Mutating a minibinder against a cyclic nucleotide-binding domain-containing protein

The target is a cyclic nucleotide-binding domain-containing protein from Adonisia turfae.

Target sequence: METLNLFIHPADFVTVNAGDIIFEQDQVSETLYVLIEGEVVIQRDGENMVTLGPKTILGEMAILENRPHFASAIAKTICQLIPISQERFRFLVEQTPNFAFDMMAMMAERLHQMNIKAIEA

Starting binder sequence: MRVKTDVEKGDDYVKVAIKIDDNPEKRVKVNLDPNKKENTVKFKIGDYKVKVTVFKDGDVYTFIYEKGEKDPKLVR

Computed backbone of the complex, before any changes:
């Protein structure tokens, strides 16, 4: 993803440790995160739904749908994240349309992987 | 492209120094208008077009447009 190179400055990274909660189910938020390194477990009602690896987005549904987080995001390993506010997300889309394409590509890949797993199950 | 930037934040301004490749360093001052969420300045360094946007909270985004590229590169 070429867009991820836009956030190479170390000051933009937030580091969380294994076991840390990145955001909680039903929490209201205006921030999404890009997972740069590490693995994150998505958990709803105490059930693990999926484990996500690097180069994906987290919490985008809350921003896009203006709803509380559907699930909790819990670091499985040490992670490096880039927080992006809703305001900055709009700004980046306006300034660099390829940012929007990269975000959509990440979501499409996740959907594709979920569909594959559903078929194989 | 090789880019170096330096940001100096003041109370109501931000100064940005930008050096691209072998071009002379360009220094710009962006005054923060308390009535605006963001302030933008545009200029050239050699054949590169540069746009600097500074938000009220001091966040700085530098966009560098290379010849023949559709999207700018972001440097922070």
């Amino acid at each position: 993803m070429e867009t991820l190179n836009l956030f190479i400055h170390p000051a933009d990274f937030v580091t969380v440790n294994a076991g840390d909660i990145i955001f909680e189910q039903d929490q209201v938020s205006e921030t999404l995160y890009v997972l740069i390194e590490g693995e994150v477990v998505i958990q709803r009602d105490g059930e693990n739904m999926v484990t996500l690896g690097p180069k994906t987005i987290l919490g985008e549904m809350a921003i896009l749908e203006n709803r509380p987080h559907f699930a909790s995001a819990i670091a499985k390993t040490i992670c490096q994240l880039i927080p992006i506010s809703q305001e900055r997300f709009r700004f980046l889309v306006e300034q660099t349309p390829n940012f929007a394409f990269d975000m959509m590509a990440m979501m499409a890949e996740r959907l594709h992987q979920m569909n594959i797993k559903a078929i194989e199950a | 492209m090789r880019v170096k930037t330096d940001v100096e934040k003041g109370d109501d301004y931000v100064k940005v120094a930008i050096k691209i490749d072998d071009n002379p360093e360009k220094r710009v001052k962006v005054n923060l208008d308390p009535n605006k969420k963001e302030n933008t300045v545009k200029f050239k360094i050699g054949d590169y077009k540069v746009k600097v946007t500074v938000f009220k909270d001091g966040d700085v985004y530098t966009f560098i447009y290379e010849k023949g590229e559709k999207d700018p590169k972001l440097v922070r």

All structures and binding outcomes described here are computed predictions, and none has been measured in an experiment.

The first variant changes binder F to V at position 55 and F to T at position 63, and its predicted affinity is lower than that of the starting design. Originally, F55 lies against target R88 and F91, and F63 against target F91, Q95 and T96. With both rings replaced by small branched side chains, the binder cannot be placed reliably. Lost aromatic packing is a likely cause, though the two mutations cannot be judged separately. The starting design remains the running best.

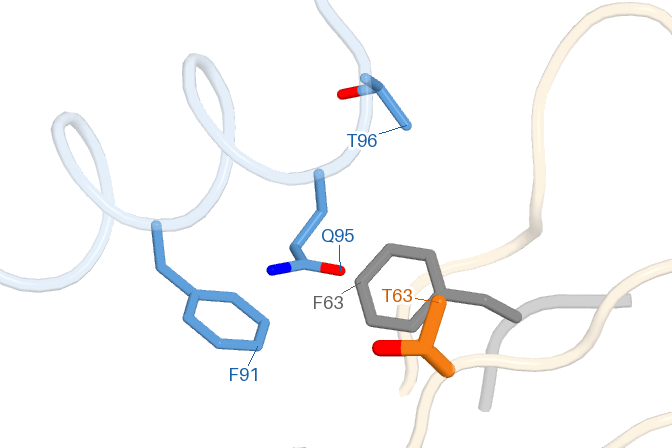
F to T at binder position 63, with the old side chain in gray, the new one in orange, and target F91, Q95 and T96 in blue. Here and below, any dashes link polar atoms that lie close in one sampled model; the discussion ignores those that don't recur across predictions.

Changing Y to Q at binder position 65 leaves predicted affinity about the same. The tyrosine only grazes target Q95, and the glutamine makes no consistent contact. This ring appears to contribute little, and the mutation is not kept.

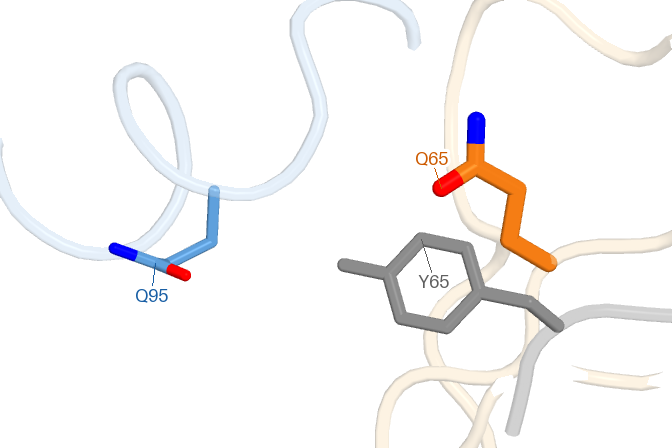
Y to Q at binder position 65, beside target Q95.

Together, D to E at position 59 and F to A at position 63 are expected to hurt. Binder D59 rests against target R88 and forms a salt bridge with it, while binder F63 covers target F91, Q95 and T96. The variant has no dependable binding mode and is set aside. Glutamate preserves the charge whereas alanine removes a whole ring, so suspicion falls on position 63, but this pair does not isolate it.

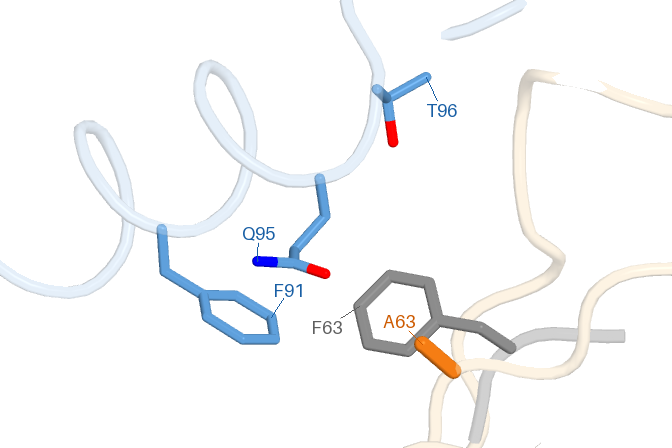
F to A at binder position 63, with target F91, Q95 and T96.

A variant with F to M at position 55 and P to D at position 72 is inferior by the score. In the running best, F55 meets target R88 and F91, and the loop residue P72 touches target T96. Where the variant sits is uncertain. A flexible methionine may be a poor substitute for a flat ring, or aspartate may loosen a loop that proline restrains. Neither mutation is retained.

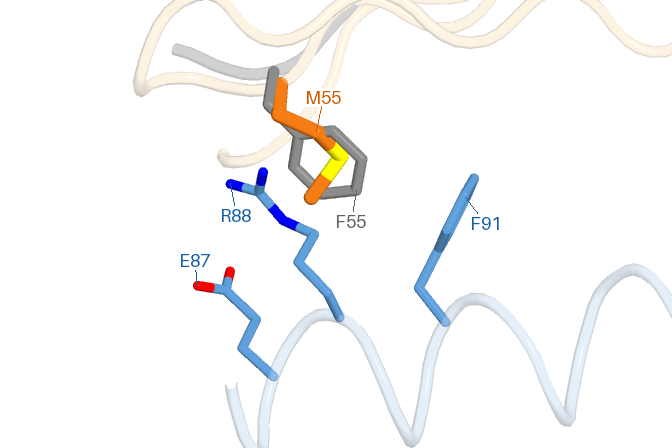
F to M at binder position 55, with the variant laid onto the earlier pose near target E87, R88 and F91.

With D to E at position 57, predicted affinity is higher. This binder loop residue forms a salt bridge with target R88 both before and after the change. Glutamate is longer by one methylene group, which may let its carboxylate reach the arginine with better geometry. The E57 variant becomes the running best.

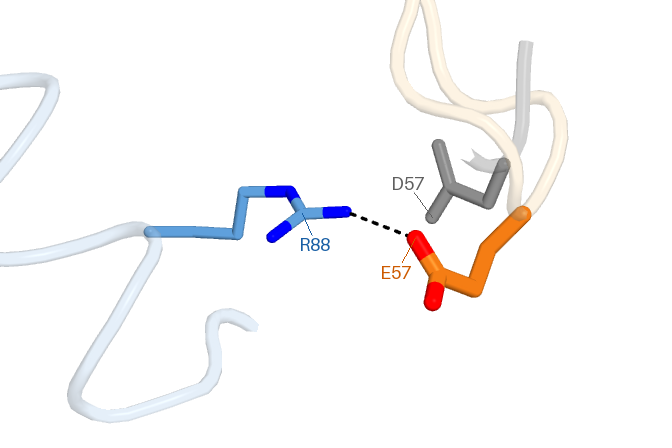
D to E at binder position 57, beside target R88.

The mutation F to Y at position 55 is expected to hurt. The phenylalanine sits against target R88 and F91, but the tyrosine variant yields no trustworthy complex. As the only difference is a hydroxyl group, the site may lack either room or a hydrogen-bonding partner for it. The binder keeps F55.

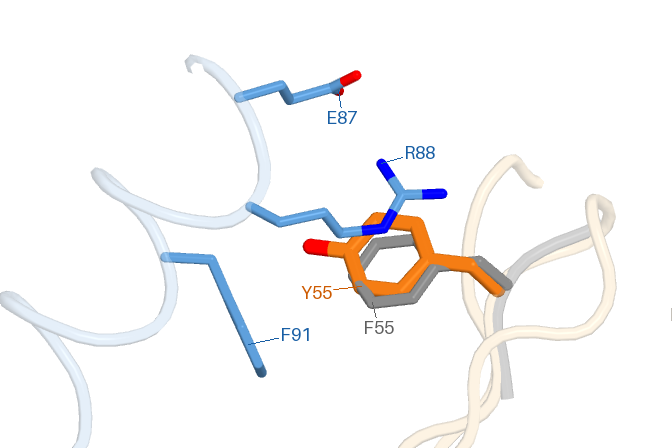
F to Y at binder position 55, with target E87, R88 and F91.

Replacing V with F at position 75 gives a variant about level with the running best by the score. In this binder loop, valine contacts target H9, whereas phenylalanine only brushes target L6. A backbone hydrogen bond between binder R76 and target H9 also disappears. These contacts seem dispensable, but the larger side chain brings no gain, so V75 stays.

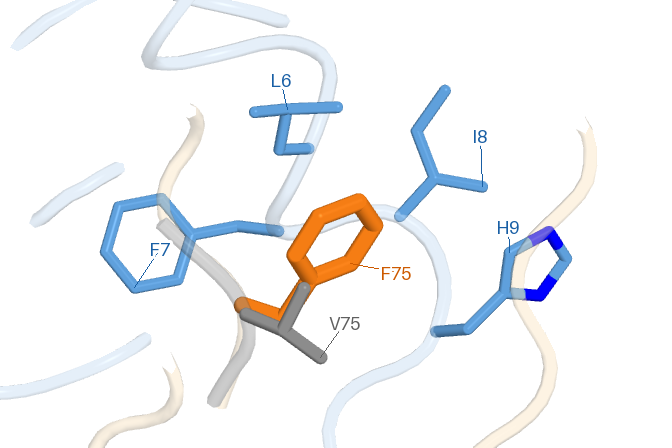
V to F at binder position 75, with target L6, F7, I8 and H9.

The next variant combines M to Q at position 1 with E to K at position 38, and it is superior by the score. Neither residue at position 1 has a steady target contact. In strand 4, however, K38 lies against target F91, where E38 had no lasting partner. The binder also shifts: its V60 gains contact with target H9 and a backbone hydrogen bond to target D12, and its Y61 reaches target L6. Meanwhile, binder L74 leaves target L92, and binder R76 leaves target H9 and I82. Lysine's long hydrocarbon stem may suit the aromatic ring, but neither mutation can be credited alone. Both join E57 in the running best.

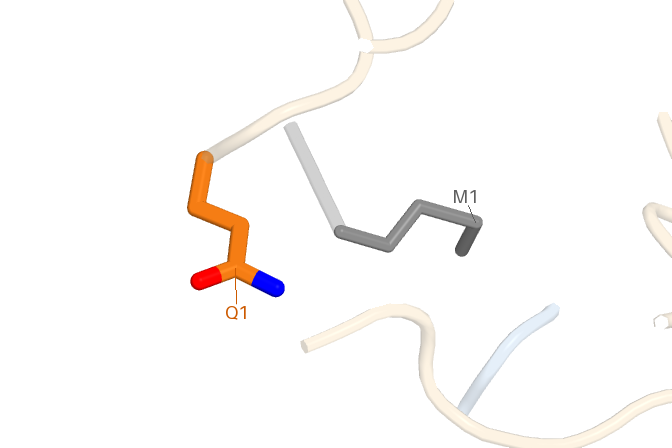
M to Q at binder position 1, with the old binder laid onto the new pose and no target residue near enough to draw.

Predicted affinity is far lower after F to A at position 55. Alanine removes the ring that meets target R88 and F91, and no convincing placement of the binder remains. This single mutation suggests that the ring is a main support of the interface, probably because it covers both the arginine's stem and the neighboring phenylalanine. The running best is unchanged.

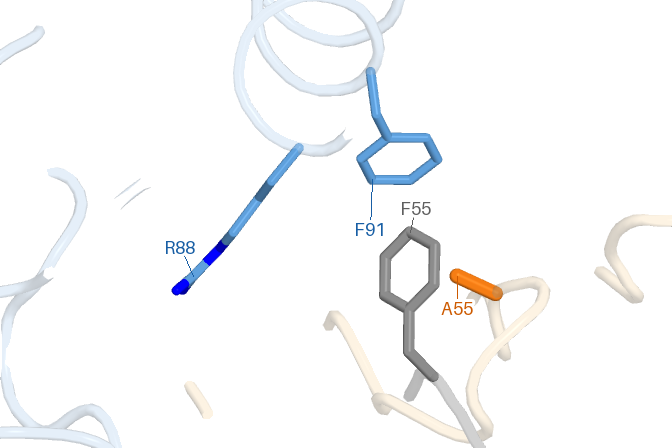
F to A at binder position 55, with target R88 and F91.

Changing Y to W at position 61 is expected to make little difference. In binder strand 6, tryptophan keeps the tyrosine's contacts with target R88, F91 and L92 but gives up target L6 and I8. As the pose shifts, binder D71, L74 and R76 gain interactions with target N98, F7 and P83, respectively, while binder V3, T5 and V7 lose interactions with target F7 or H9. The gains and losses may cancel, and Y61 is retained.

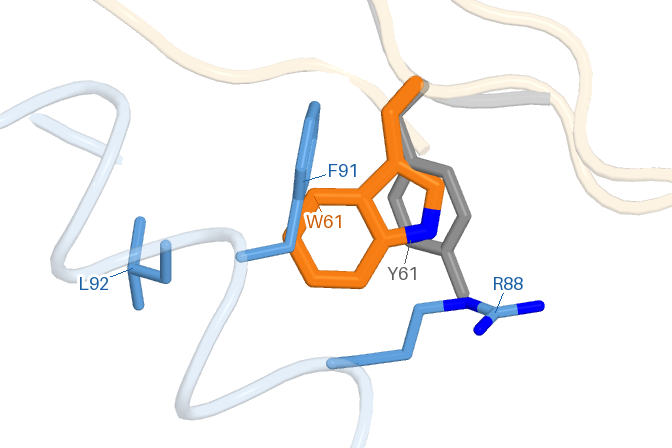
Y to W at binder position 61, with the old binder laid onto the new pose beside target R88, F91 and L92.

Reverting E to D at position 57 lowers predicted affinity. Aspartate still forms the salt bridge with target R88, but the binder adopts a different pose. Glutamate has now been preferred in two sequence backgrounds, which suggests that reach matters here as well as charge. E57 stays.

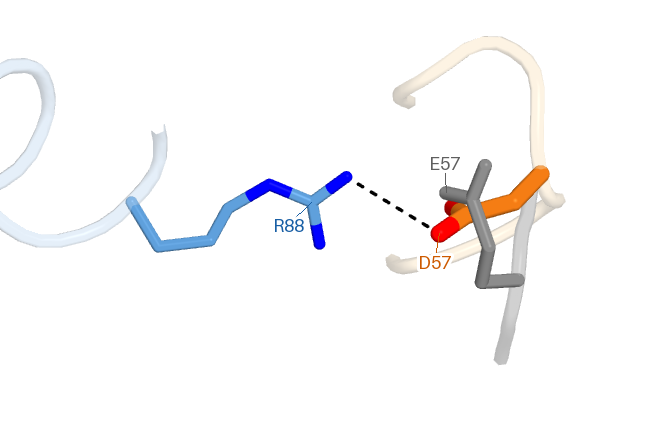
E to D at binder position 57, beside target R88.

A variant carrying V to N at position 60 and K to Y at position 73 is far inferior by the score. Beforehand, V60 lies against target H9 and its backbone bonds to target D12, while the loop residue K73 scarcely reaches target N5. Afterward, the complex is too uncertain to interpret. Asparagine is more polar than valine and less suited to a strand, so it may disturb strand 6, although the tyrosine could also contribute. Both are discarded.

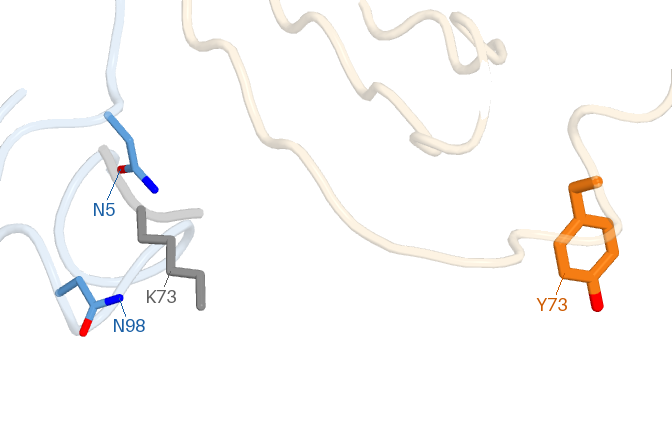
K to Y at binder position 73, with the variant laid onto the earlier pose near target N5 and N98.

With K to I at position 73, predicted affinity is essentially unchanged. A glancing contact with target N5 gives way to one with target L6. In the shifted pose, binder L74 gains contact with target F7 as binder V3 loses it, and hydrogen bonds from binder T5 to target H9 and binder V60 to target D12 are lost. Position 73 appears peripheral, and the mutation is not carried forward.

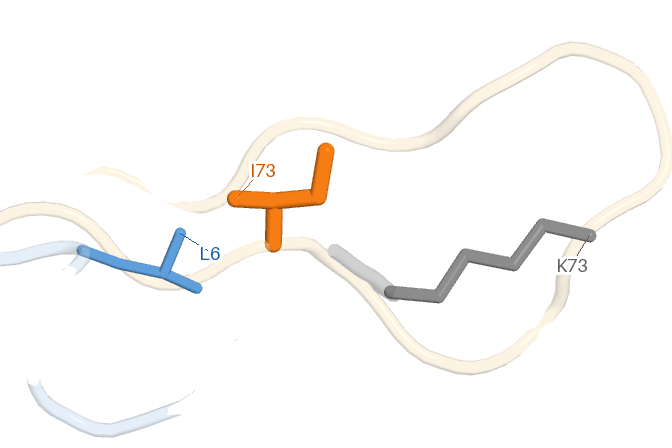
K to I at binder position 73, with the old binder laid onto the new pose beside target L6.

The mutation P to I at position 72 is expected to hurt greatly. The proline nestles against target N5 and T96, and without it the binder finds no well-defined position. Isoleucine is also nonpolar, so proline's compact shape or its restraint of the loop backbone probably matters more than hydrophobicity. P72 is kept.

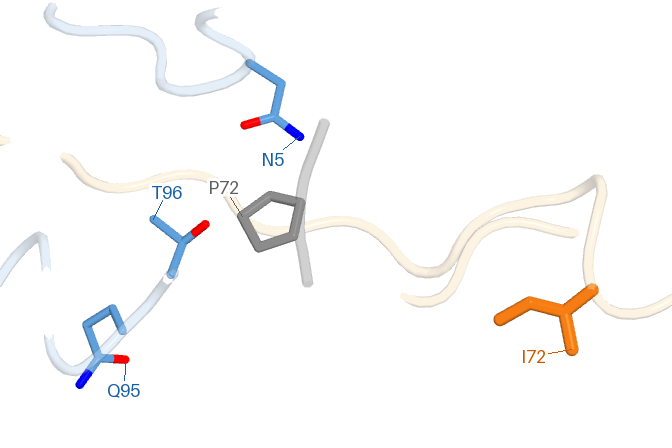
P to I at binder position 72, with the variant laid onto the earlier pose near target N5, Q95 and T96.

Made alone, F to A at position 63 gives far lower predicted affinity. In the running best, this ring spans target L6 on a strand and target F91, L92 and Q95 on a helix. The alanine variant cannot be positioned with any certainty, plausibly because a methyl group leaves that space unfilled. This fits both earlier paired variants that lost the ring, and F63 remains.

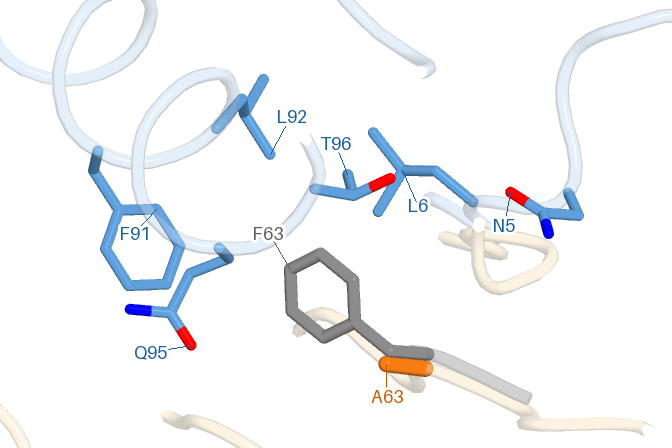
F to A at binder position 63, with the variant laid onto the earlier pose among target N5, L6, F91, L92, Q95 and T96.

Changing T to G at position 62 gives far higher predicted affinity. Glycine keeps the backbone hydrogen bond between binder strand 6 and target F7 but loses threonine's hydrogen bond to target H9. The pose shifts, so that binder T5 moves its packing from target H9 to target F7, which binder V3 leaves. Binder K9 trades a salt bridge with target D12 for hydrogen bonds to the backbone of target P10 and A11. Glycine is usually unfavorable in a strand, but removing the side chain here may let the two proteins settle together more comfortably. This variant becomes the running best.

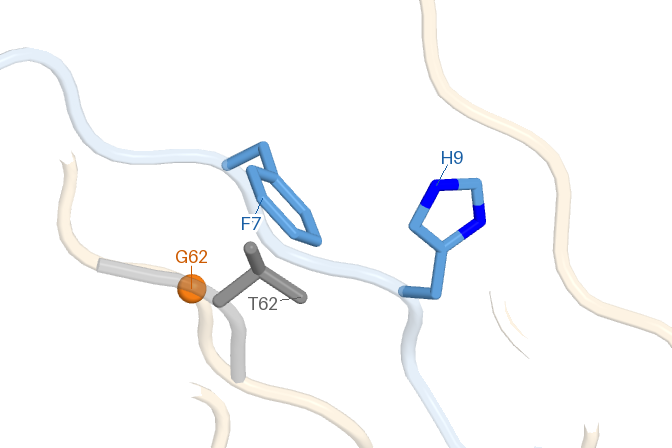
T to G at binder position 62, with target F7 and H9.

The best design overall carries M to Q at position 1, E to K at position 38, D to E at position 57 and T to G at position 62. It is far superior to the start by the score, and its interface is predicted with confidence.

Final binder sequence: QRVKTDVEKGDDYVKVAIKIDDNPEKRVKVNLDPNKKKNTVKFKIGDYKVKVTVFKEGDVYGFIYEKGEKDPKLVR

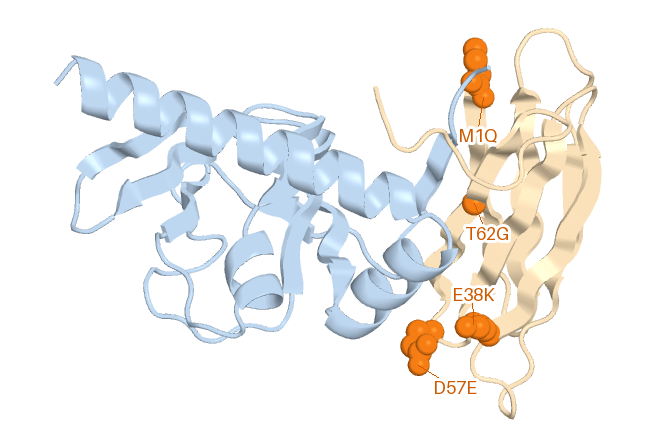
The final complex, with the target in pale blue, the binder in pale orange and the side chains that differ from the start as orange spheres.

Against this target, the predictions favor aromatic side chains gathered around target F91 and its helical neighbors R88, L92 and Q95. Binder positions 55 and 63 are best served by phenylalanine, while position 61 accepts tyrosine or tryptophan. Acidic residues at binder positions 57 and 59 pair with target R88, with glutamate preferred at 57. Binder K37 and K51 add polar contacts with target E87 and Q95, though neither is tested by mutation. Binder K38 rests on target F91 and binder Q1 bonds to target N5 in the final model, but they are supported only as a pair.

The predictions also favor backbone pairing of binder positions 60, 62 and 64 with target H9, F7 and N5, with glycine preferred over threonine at 62, and a proline in the binder loop at 72. The single mutations tried at positions 65, 73 and 75 offer no gain. The changes to avoid are removing the ring at 55 or 63, adding a hydroxyl at 55, shortening the acid at 57, putting isoleucine at 72, and combining asparagine at 60 with tyrosine at 73.